Side-chain changes in a nanobody directed at a Halorussus output domain

The site on this target, a halobacterial output domain-containing protein from Halorussus, mixes acidic and greasy side chains across short helices, loops and the edge of a strand. A binder must cover the nonpolar surface without stranding carboxylates or backbone groups away from water. All structures and binding effects here are computed rather than measured, and may be mistaken.

Target sequence: MSEKQSAVRRKTLLTHELEADQTPSEGVVAAVSSASGTDPGAMEPLATSIDPDAVDALFADHYDGTARGTGLVQFSYAGYEVVVNGDGLVSVLDDS

Starting nanobody: QVQLQESGGGLVQAGDSLRLSCAASGRTSNIFLMGWFRQAPGKEREFVAASSRNEMYADSVKGRFTISRNNAKNTVYLQMNSLKPEDTAVYYCVAVDSSGRFRYGGSGLDFYWGQGTQVTVSS

Here is the predicted structure of the unmutated complex.
């Protein structure tokens, strides 16, 4: 069992890389589903925690190819802290 | 068909506050999101904050910056408190217009960008 130094300040449960045909909001649900072991259909709707259309608009790189840059948005969803990055990564954290 | 006018940038000291404003004009009825990105020299443009049904913030500014919106004036504001030298950048206003759909390969979102306003934070 290896010790992860970054886990001392917070726990990253998993990091999900968005698929080419997956929106950021779909990736958030998929990542939290994987972290929790809960089927996506049984999970609370993402919209109760954050506007999924806004997340998709801000972090989906599929319209004109213009780089919007990097950046992290962090919010609570289904009992987890979720981080969405402009580089196509979704991280699920357990806030301890 | 949407024009964005930023204002409020300037040179300040670390620890100071600034408030940016961005007013949208033109065909504004379908704007569902207004927000801010920034770009420092030699870096990629990065997300700062956005307002739609919710307010969203980049992790680096959460707790220090507050976004607000006056829908009657189609204006978004960014209150920047506890400014740091690393906040130095050109700040761009963005507005996102929906033609009614969010679909792959179909009708998409239109993004409108302001010209940018310089914020410089000296130590």
């Amino acid at each position: 069992m290896s010790e992860k130094q970054s886990a001392v300040r917070r726990k990253t449960l998993l990091t999900h890389e968005l698929e080419a045909d997956q929106t950021p909001s779909e990736g958030v649900v998929a990542a939290v589903s994987s972290a929790s072991g809960t089927d996506p259909g049984a999970m609370e709707p993402l919209a109760t925690s954050i506007d999924p259309d806004a997340v998709d608009a801000l972090f989906a790189d599929h319209y004109d190819g213009t780089a919007r840059g990097t950046g992290l948005v962090q919010f609570s969803y289904a009992g987890y802290e979720v981080v969405v990055n402009g580089d196509g990564l979704v991280s699920v954290l357990d806030d301890s | 068909q949407v024009q964005l006018q930023e204002s409020g940038g300037g040179l300040v000291q670390a620890g100071d506050s600034l408030r940016l404003s961005c007013a949208a004009s033109g065909r504004t009825s379908n704007i569902f999101l207004m927000g801010w990105f920034r770009q420092a020299p030699g870096k990629e443009r990065e997300f700062v904050a956005a307002s739609s049904r919710n307010e969203m913030y980049a992790d680096s500014v959460k707790g220090r910056f507050t976004i607000s919106r006056n829908n009657a004036k189609n204006t978004v504001y960014l209150q920047m408190n506890s400014l740091k030298p690393e906040d130095t950048a050109v700040y761009y206003c963005v507005a996102v217009d929906s033609s009614g759909r969010f679909r792959y390969g179909g009708s998409g979102l239109d993004f409108y960008w302001g010209q940018g306003t310089q914020v410089t934070v000296s130590s």

Numbering runs sequentially along each chain, not by an antibody scheme. In the starting model, binder L33, F37, F47, A50 and M56 surround target L58, binder S52 hydrogen-bonds to target D51, and the two backbones pair at target T70 and L72. Each mutant is built on and compared with the template, the best design up to that point, initially this nanobody.

The first mutant is F32V/L109I. In the template, CDR1 residue F32 rests on target D53 and CDR3 residue L109 on target A57. Set against the template, this variant is predicted to be a much weaker binder. No reliable complex emerges. Both new side chains branch close to the backbone and may fit the helix less well, but their effects cannot be separated.

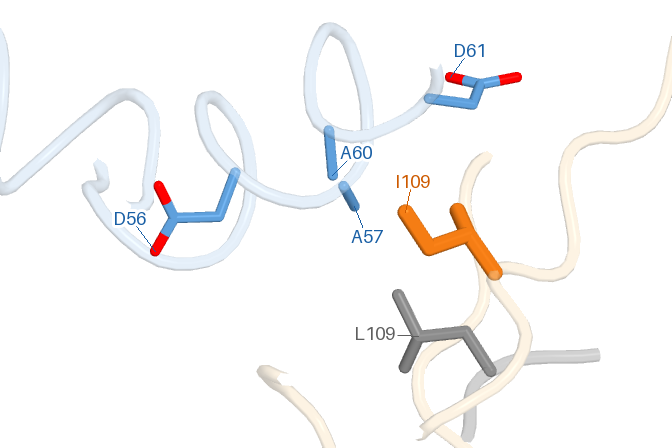
L109I is shown near target D56, A57, A60 and D61, with the old side chain gray, the new one orange and target residues blue. Dashes in these pictures mark polar contacts in a single prediction; the description keeps to bonds found in a majority of the models.

L33Q/G108H/D110Q replaces a CDR1 leucine lying against target A54 and L58, plus two CDR3 residues without lasting target contacts. It probably binds far worse, by prediction, and its position on the target is uncertain. A polar amide plausibly suits that greasy patch poorly, though the CDR3 changes could also disturb their loop.

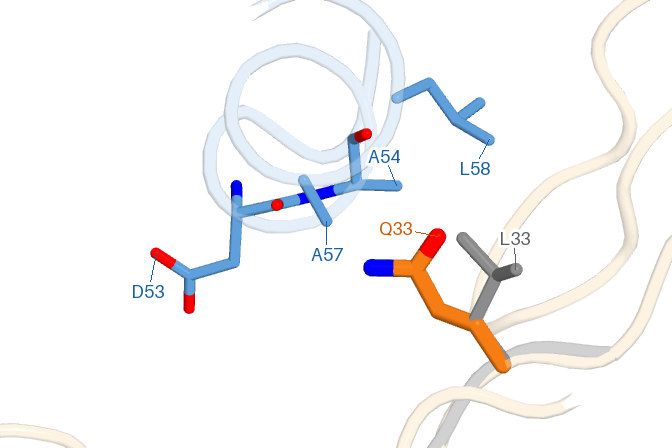
L33Q, overlaid on the template's pose, is shown with target D53, A54, A57 and L58.

In N54M/F111Y, the original CDR2 asparagine touches target I50 and hydrogen-bonds to the backbone of target D51, while the CDR3 phenylalanine meets target A57. Predicted affinity rises, and this mutant becomes the template. Binder M54 gives up the hydrogen bond and lies along target S49 and I50. The Y111 hydroxyl bonds to the backbone of target A57, and the residue reaches target Y63 and T66. Binder R53 also gains a bond to the backbone of target A47. Either change could explain the gain.

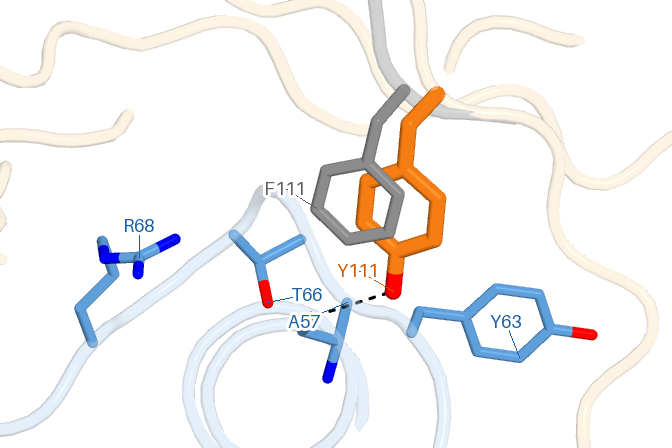
F111Y is shown with target A57, Y63, T66 and R68.

D59L alters a CDR2 residue whose backbone pairs with that of target L72. Compared with the template, it is a stronger binder in the model and is carried forward. The pairing survives, and the leucine adds side-chain contact with target L72 and Q74. Covering this strand with a nonpolar group, while removing a negative charge near an acidic protein, is the likely benefit.

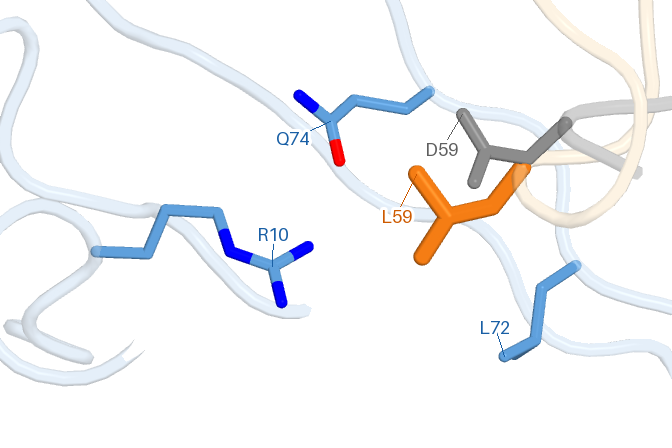
D59L is shown with target R10, L72 and Q74.

R53W/M56I/G106M comes next. Binder R53 now only grazes target D51 and P52, M56 contacts target I50, A54, V55 and L58, and G106 makes no persistent contact. The variant is expected to bind better and becomes the template. Binder W53 covers target I50 and D51 and hydrogen-bonds to the latter, I56 sits against target I50 and V73, and M106 reaches target D56. Binder A50 regains target L58, while M54 loses target S49 and K62 loses its bond to the backbone of target Q74. The added packing seems to outweigh these losses, although no change is isolated.

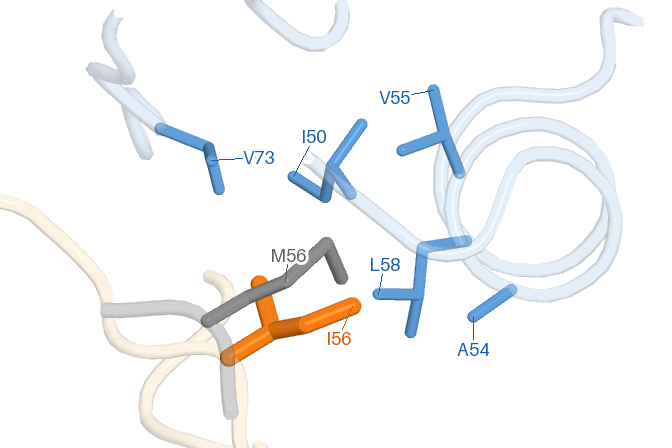
M56I is shown with target I50, A54, V55, L58 and V73.

L33F/W53K/L59M changes the binder residues facing target A54 and L58, target I50 and D51, and target L72 and Q74, respectively. Computed affinity falls sharply. Yet F33 adds target A57, and M59 keeps the backbone pairing and extends to target V83. Binder K53 still contacts target D51 but leaves target I50. Losing the indole or crowding position 33 may be responsible; the contacts alone do not account for so large a drop.

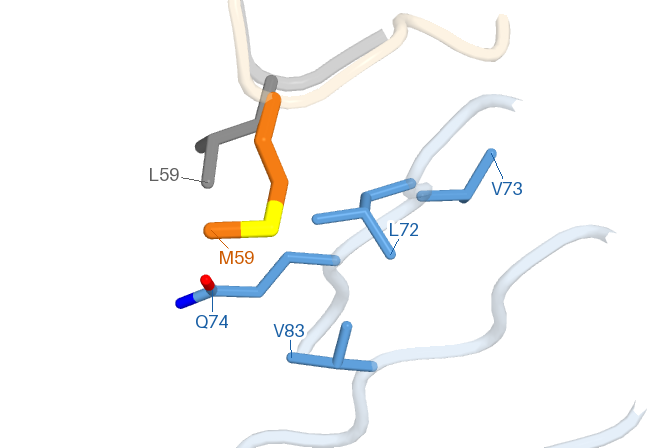
L59M is shown with target L72, V73, Q74 and V83.

I56Q/R101T removes the isoleucine touching target I50 and V73 and a CDR3 arginine with no consistent partner. Relative to the template, it is modelled as a much weaker binder, with no dependable placement. Glutamine would put a polar group among hydrocarbons and threonine removes a positive charge, so either could be costly.

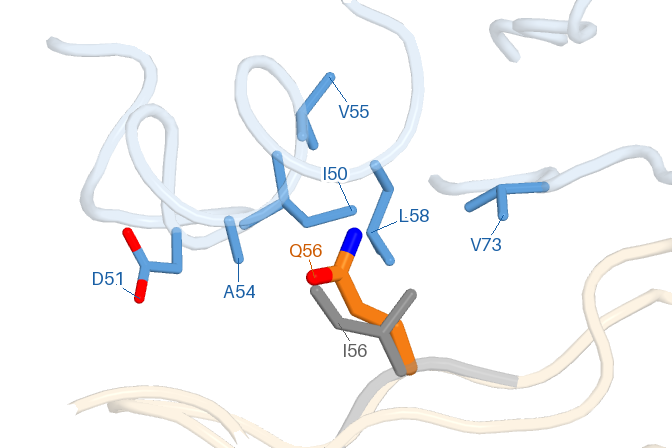
I56Q, overlaid on the template's pose, is shown with target I50, D51, A54, V55, L58 and V73.

R101L changes that same unpartnered arginine alone. The prediction is that it binds far worse, and again no trustworthy complex forms. The template's contacts do not explain this. Binder R101 lies near target D53, however, so its charge may attract the acidic helix, or it may support the shape of CDR3. Its loss could also suffice to explain the preceding mutant.

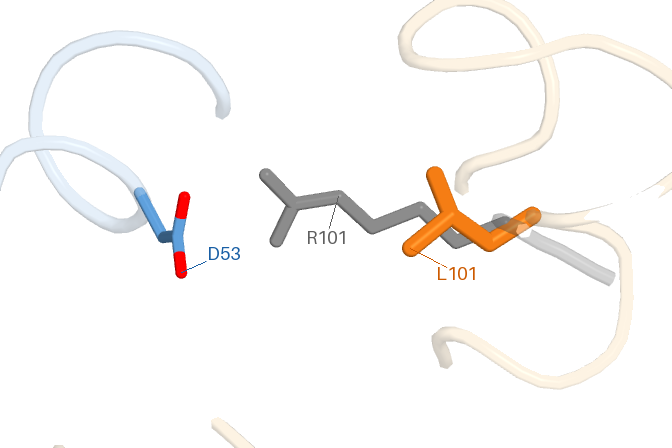
R101L, overlaid on the template's pose, is shown with target D53.

L33A/I56M/R101I/Y111R combines another replacement of that arginine with changes to binder L33 (on target A54 and L58), I56 (on target I50 and V73) and Y111 (bonded to the backbone of target A57). Expected affinity drops steeply, and the binding mode is unresolved. Losing R101 may be enough, and alanine probably leaves a gap at position 33. Methionine at 56 was accommodated in earlier templates and is a less likely cause.

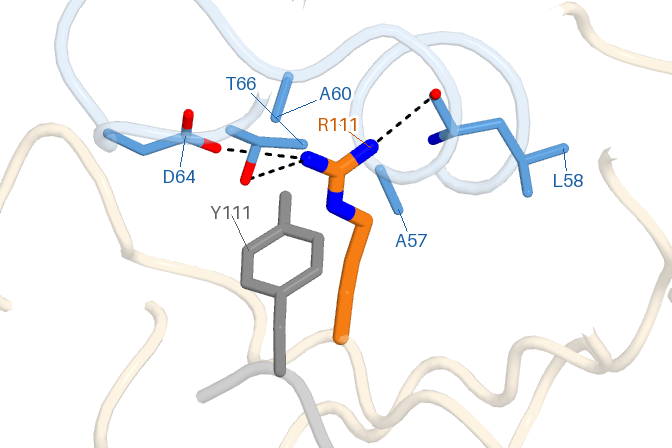
Y111R is shown with target A57, L58, A60, D64 and T66.

W53K/I56W exchanges the tryptophan over target I50 and D51 and the isoleucine against target I50 and V73. Beside the template, this variant is predicted to be a weaker binder. Binder K53 retains only target D51, while W56 spreads across target I50, D51, A54, V55, L58 and V73. Binder F32 picks up target A57, and E44 picks up target T70. Broader contact at 56 apparently either strains the fit or fails to repay the loss of W53.

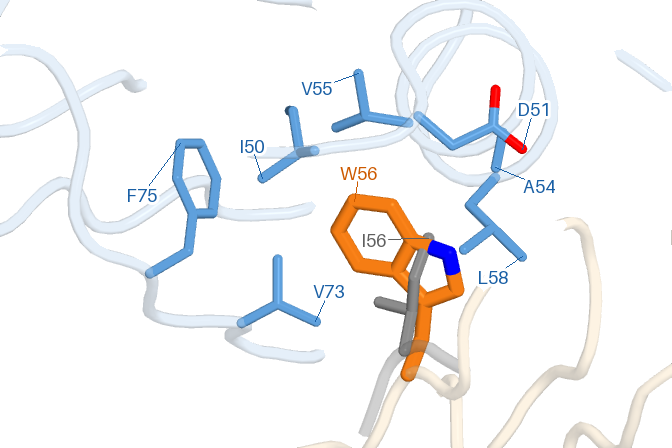
I56W is shown with target I50, D51, A54, V55, L58, V73 and F75.

I56K/L59E/M106Y/Y111F alters binder residues that contact, in order, target I50 and V73, target L72 and Q74, target D56, and target A57. It likely binds far worse, according to the model, which finds no convincing arrangement. Lysine brings charge into a greasy patch, glutamate restores an acid where leucine was preferred, and phenylalanine lacks the bonding hydroxyl. Any of these, or the tyrosine, might contribute.

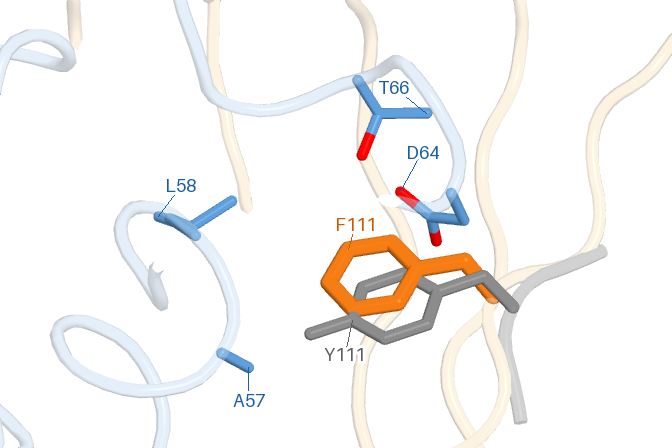
Y111F, overlaid on the template's pose, is shown with target A57, L58, D64 and T66.

A58F enlarges a CDR2 alanine that only brushes target L72. Predicted affinity is sharply down. The ring does contact target G71 and L72, so the contacts give no direct explanation. A rigid aromatic group may disturb the backbone pairing on either side.

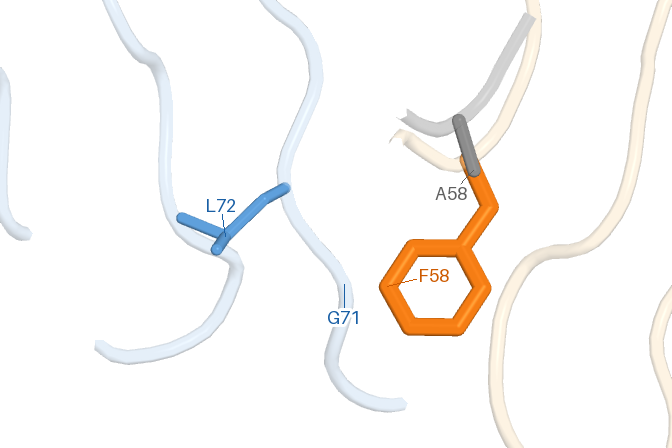
A58F is shown with target G71 and L72.

Y57F removes the hydroxyl from a CDR2 residue on the fringe of target L72 and V73. Against the template, it is computed to be an equivalent binder and is not retained. The phenylalanine remains just as peripheral, and binder E44 gains contact with target T70. The hydroxyl appears to contribute little.

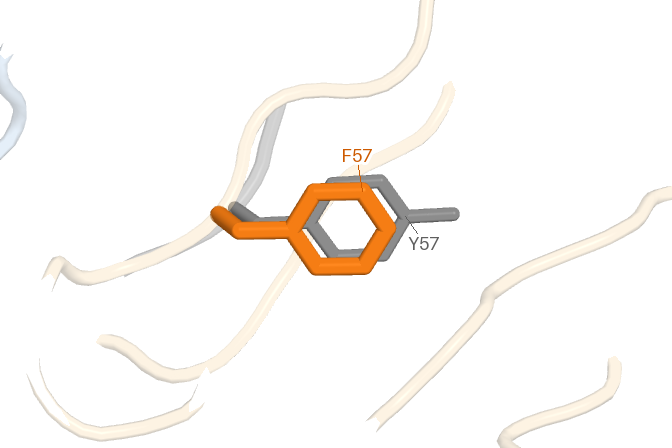
Y57F is shown with no target residue close enough to draw.

F32Y/A58L changes the binder ring resting on target D53 and the alanine at the edge of target L72. The variant is expected to bind about equally, so the template stays. Binder Y32 hydrogen-bonds to target D51 and touches target D53 and A54, while binder L58 meets target G71 and L72. Binder E44 and R45 add contacts with target T70, and Y111 with target H62. These additions bring no clear gain, but position 58 seems to accept leucine more readily than phenylalanine.

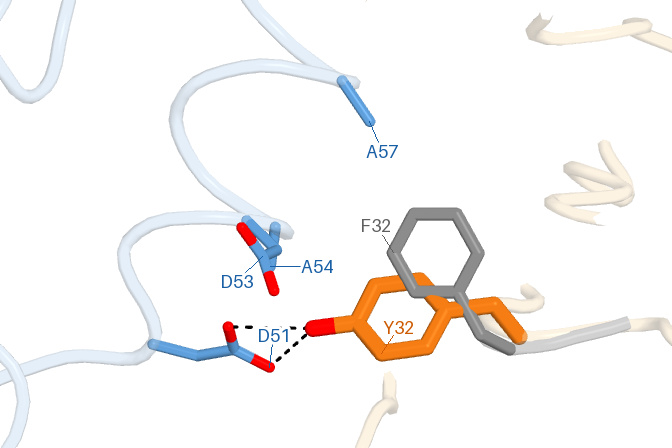
F32Y is shown with target D51, D53, A54 and A57.

L33Y/S52N/Y57R replaces the leucine on target A54 and L58, the serine bonded to target D51, and the peripheral tyrosine. Modelled affinity falls a long way, and no credible docking results. Larger polar groups at binder positions 33 and 52 may crowd the helix, though the arginine cannot be excluded as a cause.

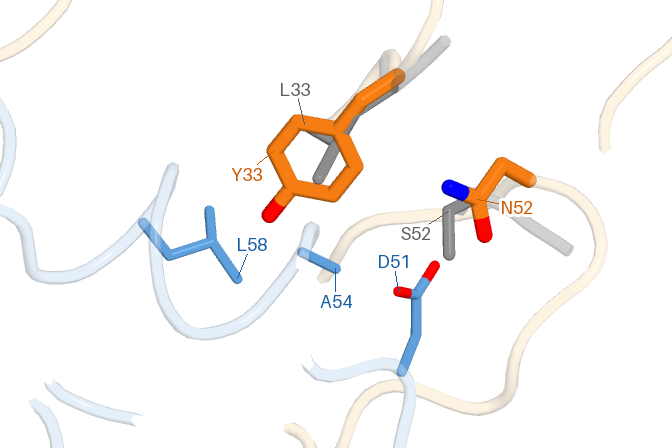
L33Y and S52N, overlaid on the template's pose, are shown with target D51, A54 and L58.

A50H/M54Y/Y111D changes binder residues that meet target L58, target I50 and D51, and target A57, respectively. Set against the template, it is a much weaker binder by prediction, with no settled orientation. Histidine may be too large beside target L58, and aspartate trades a ring for a charge the target probably repels. The part played by M54Y is unknown.

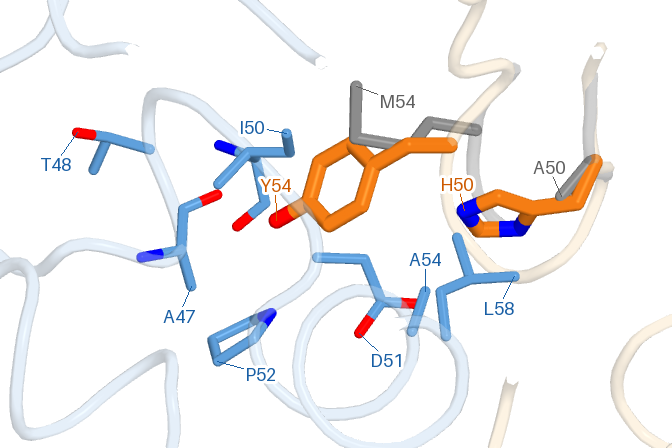
M54Y and A50H, overlaid on the template's pose, are shown with target A47, I50, D51, P52, A54 and L58.

Y57D/L109G/Y111F alters the peripheral tyrosine and both CDR3 residues covering target A57. The model suggests that it binds far worse and cannot place it reliably. Glycine removes a packing side chain and may loosen the loop, phenylalanine forfeits a hydrogen bond, and aspartate adds negative charge. Their shares cannot be assigned.

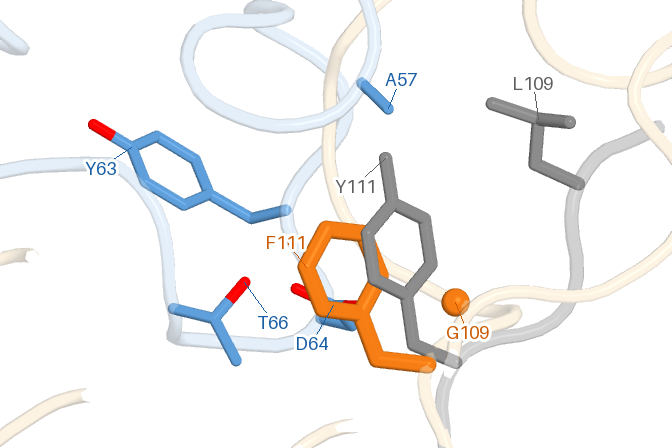
Y111F and L109G, overlaid on the template's pose, are shown with target A57, Y63, D64 and T66.

N30S/F32Y/A58L/D110K repeats the changes to the binder residues beside target D53 and L72, and adds two at positions without stable target contacts. Predicted affinity goes up, and this mutant becomes the template. Binder Y32 again bonds to target D51, and binder L58 meets target G71 and L72. Binder E44 and R45 gain contacts with target T70, and R101 now reaches target D56. Since F32Y/A58L alone was neutral, the gain appears to need N30S, D110K or both. Neither new residue settles on the target, but replacing an acid with a base may improve attraction at a distance.

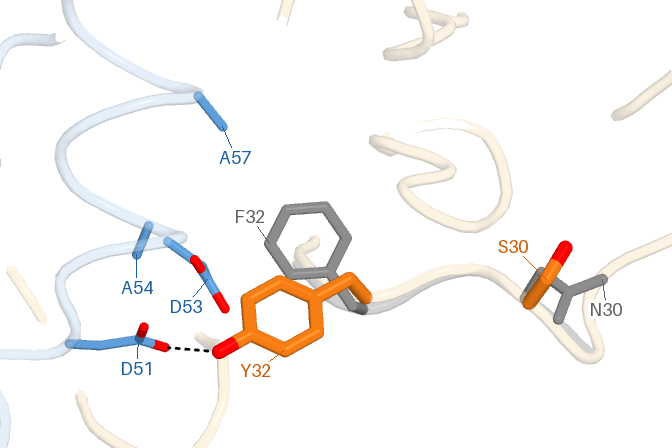
F32Y and N30S are shown with target D51, D53, A54 and A57.

This mutant is the best overall, with a confidently modelled interface and far stronger predicted binding than the starting nanobody. It carries N30S/F32Y/R53W/N54M/M56I/A58L/D59L/G106M/D110K/F111Y, and its R101 forms salt bridges with target D53 and D56.

Final sequence: QVQLQESGGGLVQAGDSLRLSCAASGRTSSIYLMGWFRQAPGKEREFVAASSWMEIYLLSVKGRFTISRNNAKNTVYLQMNSLKPEDTAVYYCVAVDSSGRFRYGMSGLKYYWGQGTQVTVSS

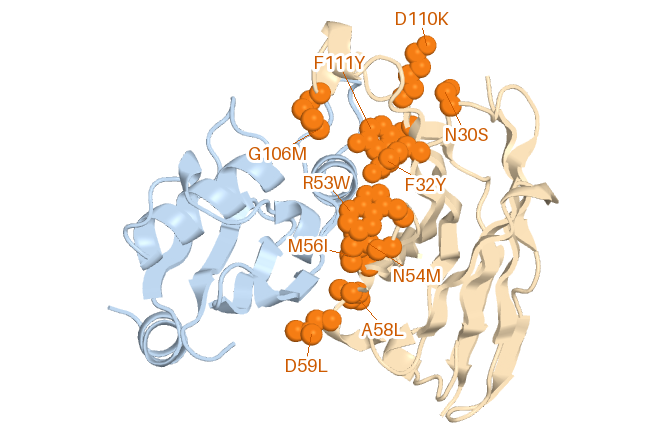
The whole final complex is shown with the target pale blue, the binder pale orange and side chains that differ from the start as orange spheres.

The predictions favor a nonpolar center, with binder L33, F37, F47, A50 and I56 enclosing target L58, and W53, M54 and I56 covering target I50. Along the target's T70 to L72 stretch, they favor backbone pairing through binder R45, F47 and position 59, where leucine outperforms aspartate. The acidic rim is served by hydrogen bonds from binder Y32, S52 and W53 to target D51, and by arginine at 101 facing target D53 and D56. Binder L109 and Y111 cover target A57, with the tyrosine bonding to its backbone.

The clearest things to avoid, each tested alone, are replacing binder R101 with leucine and putting phenylalanine at binder position 58. Combined changes also argue, less directly, against replacing L33, placing polar or very bulky groups at 56, shrinking L109 and adding acids near the interface. More contact does not by itself improve predicted binding; the models favor side chains that fit the greasy patches and complement the negative charge around them.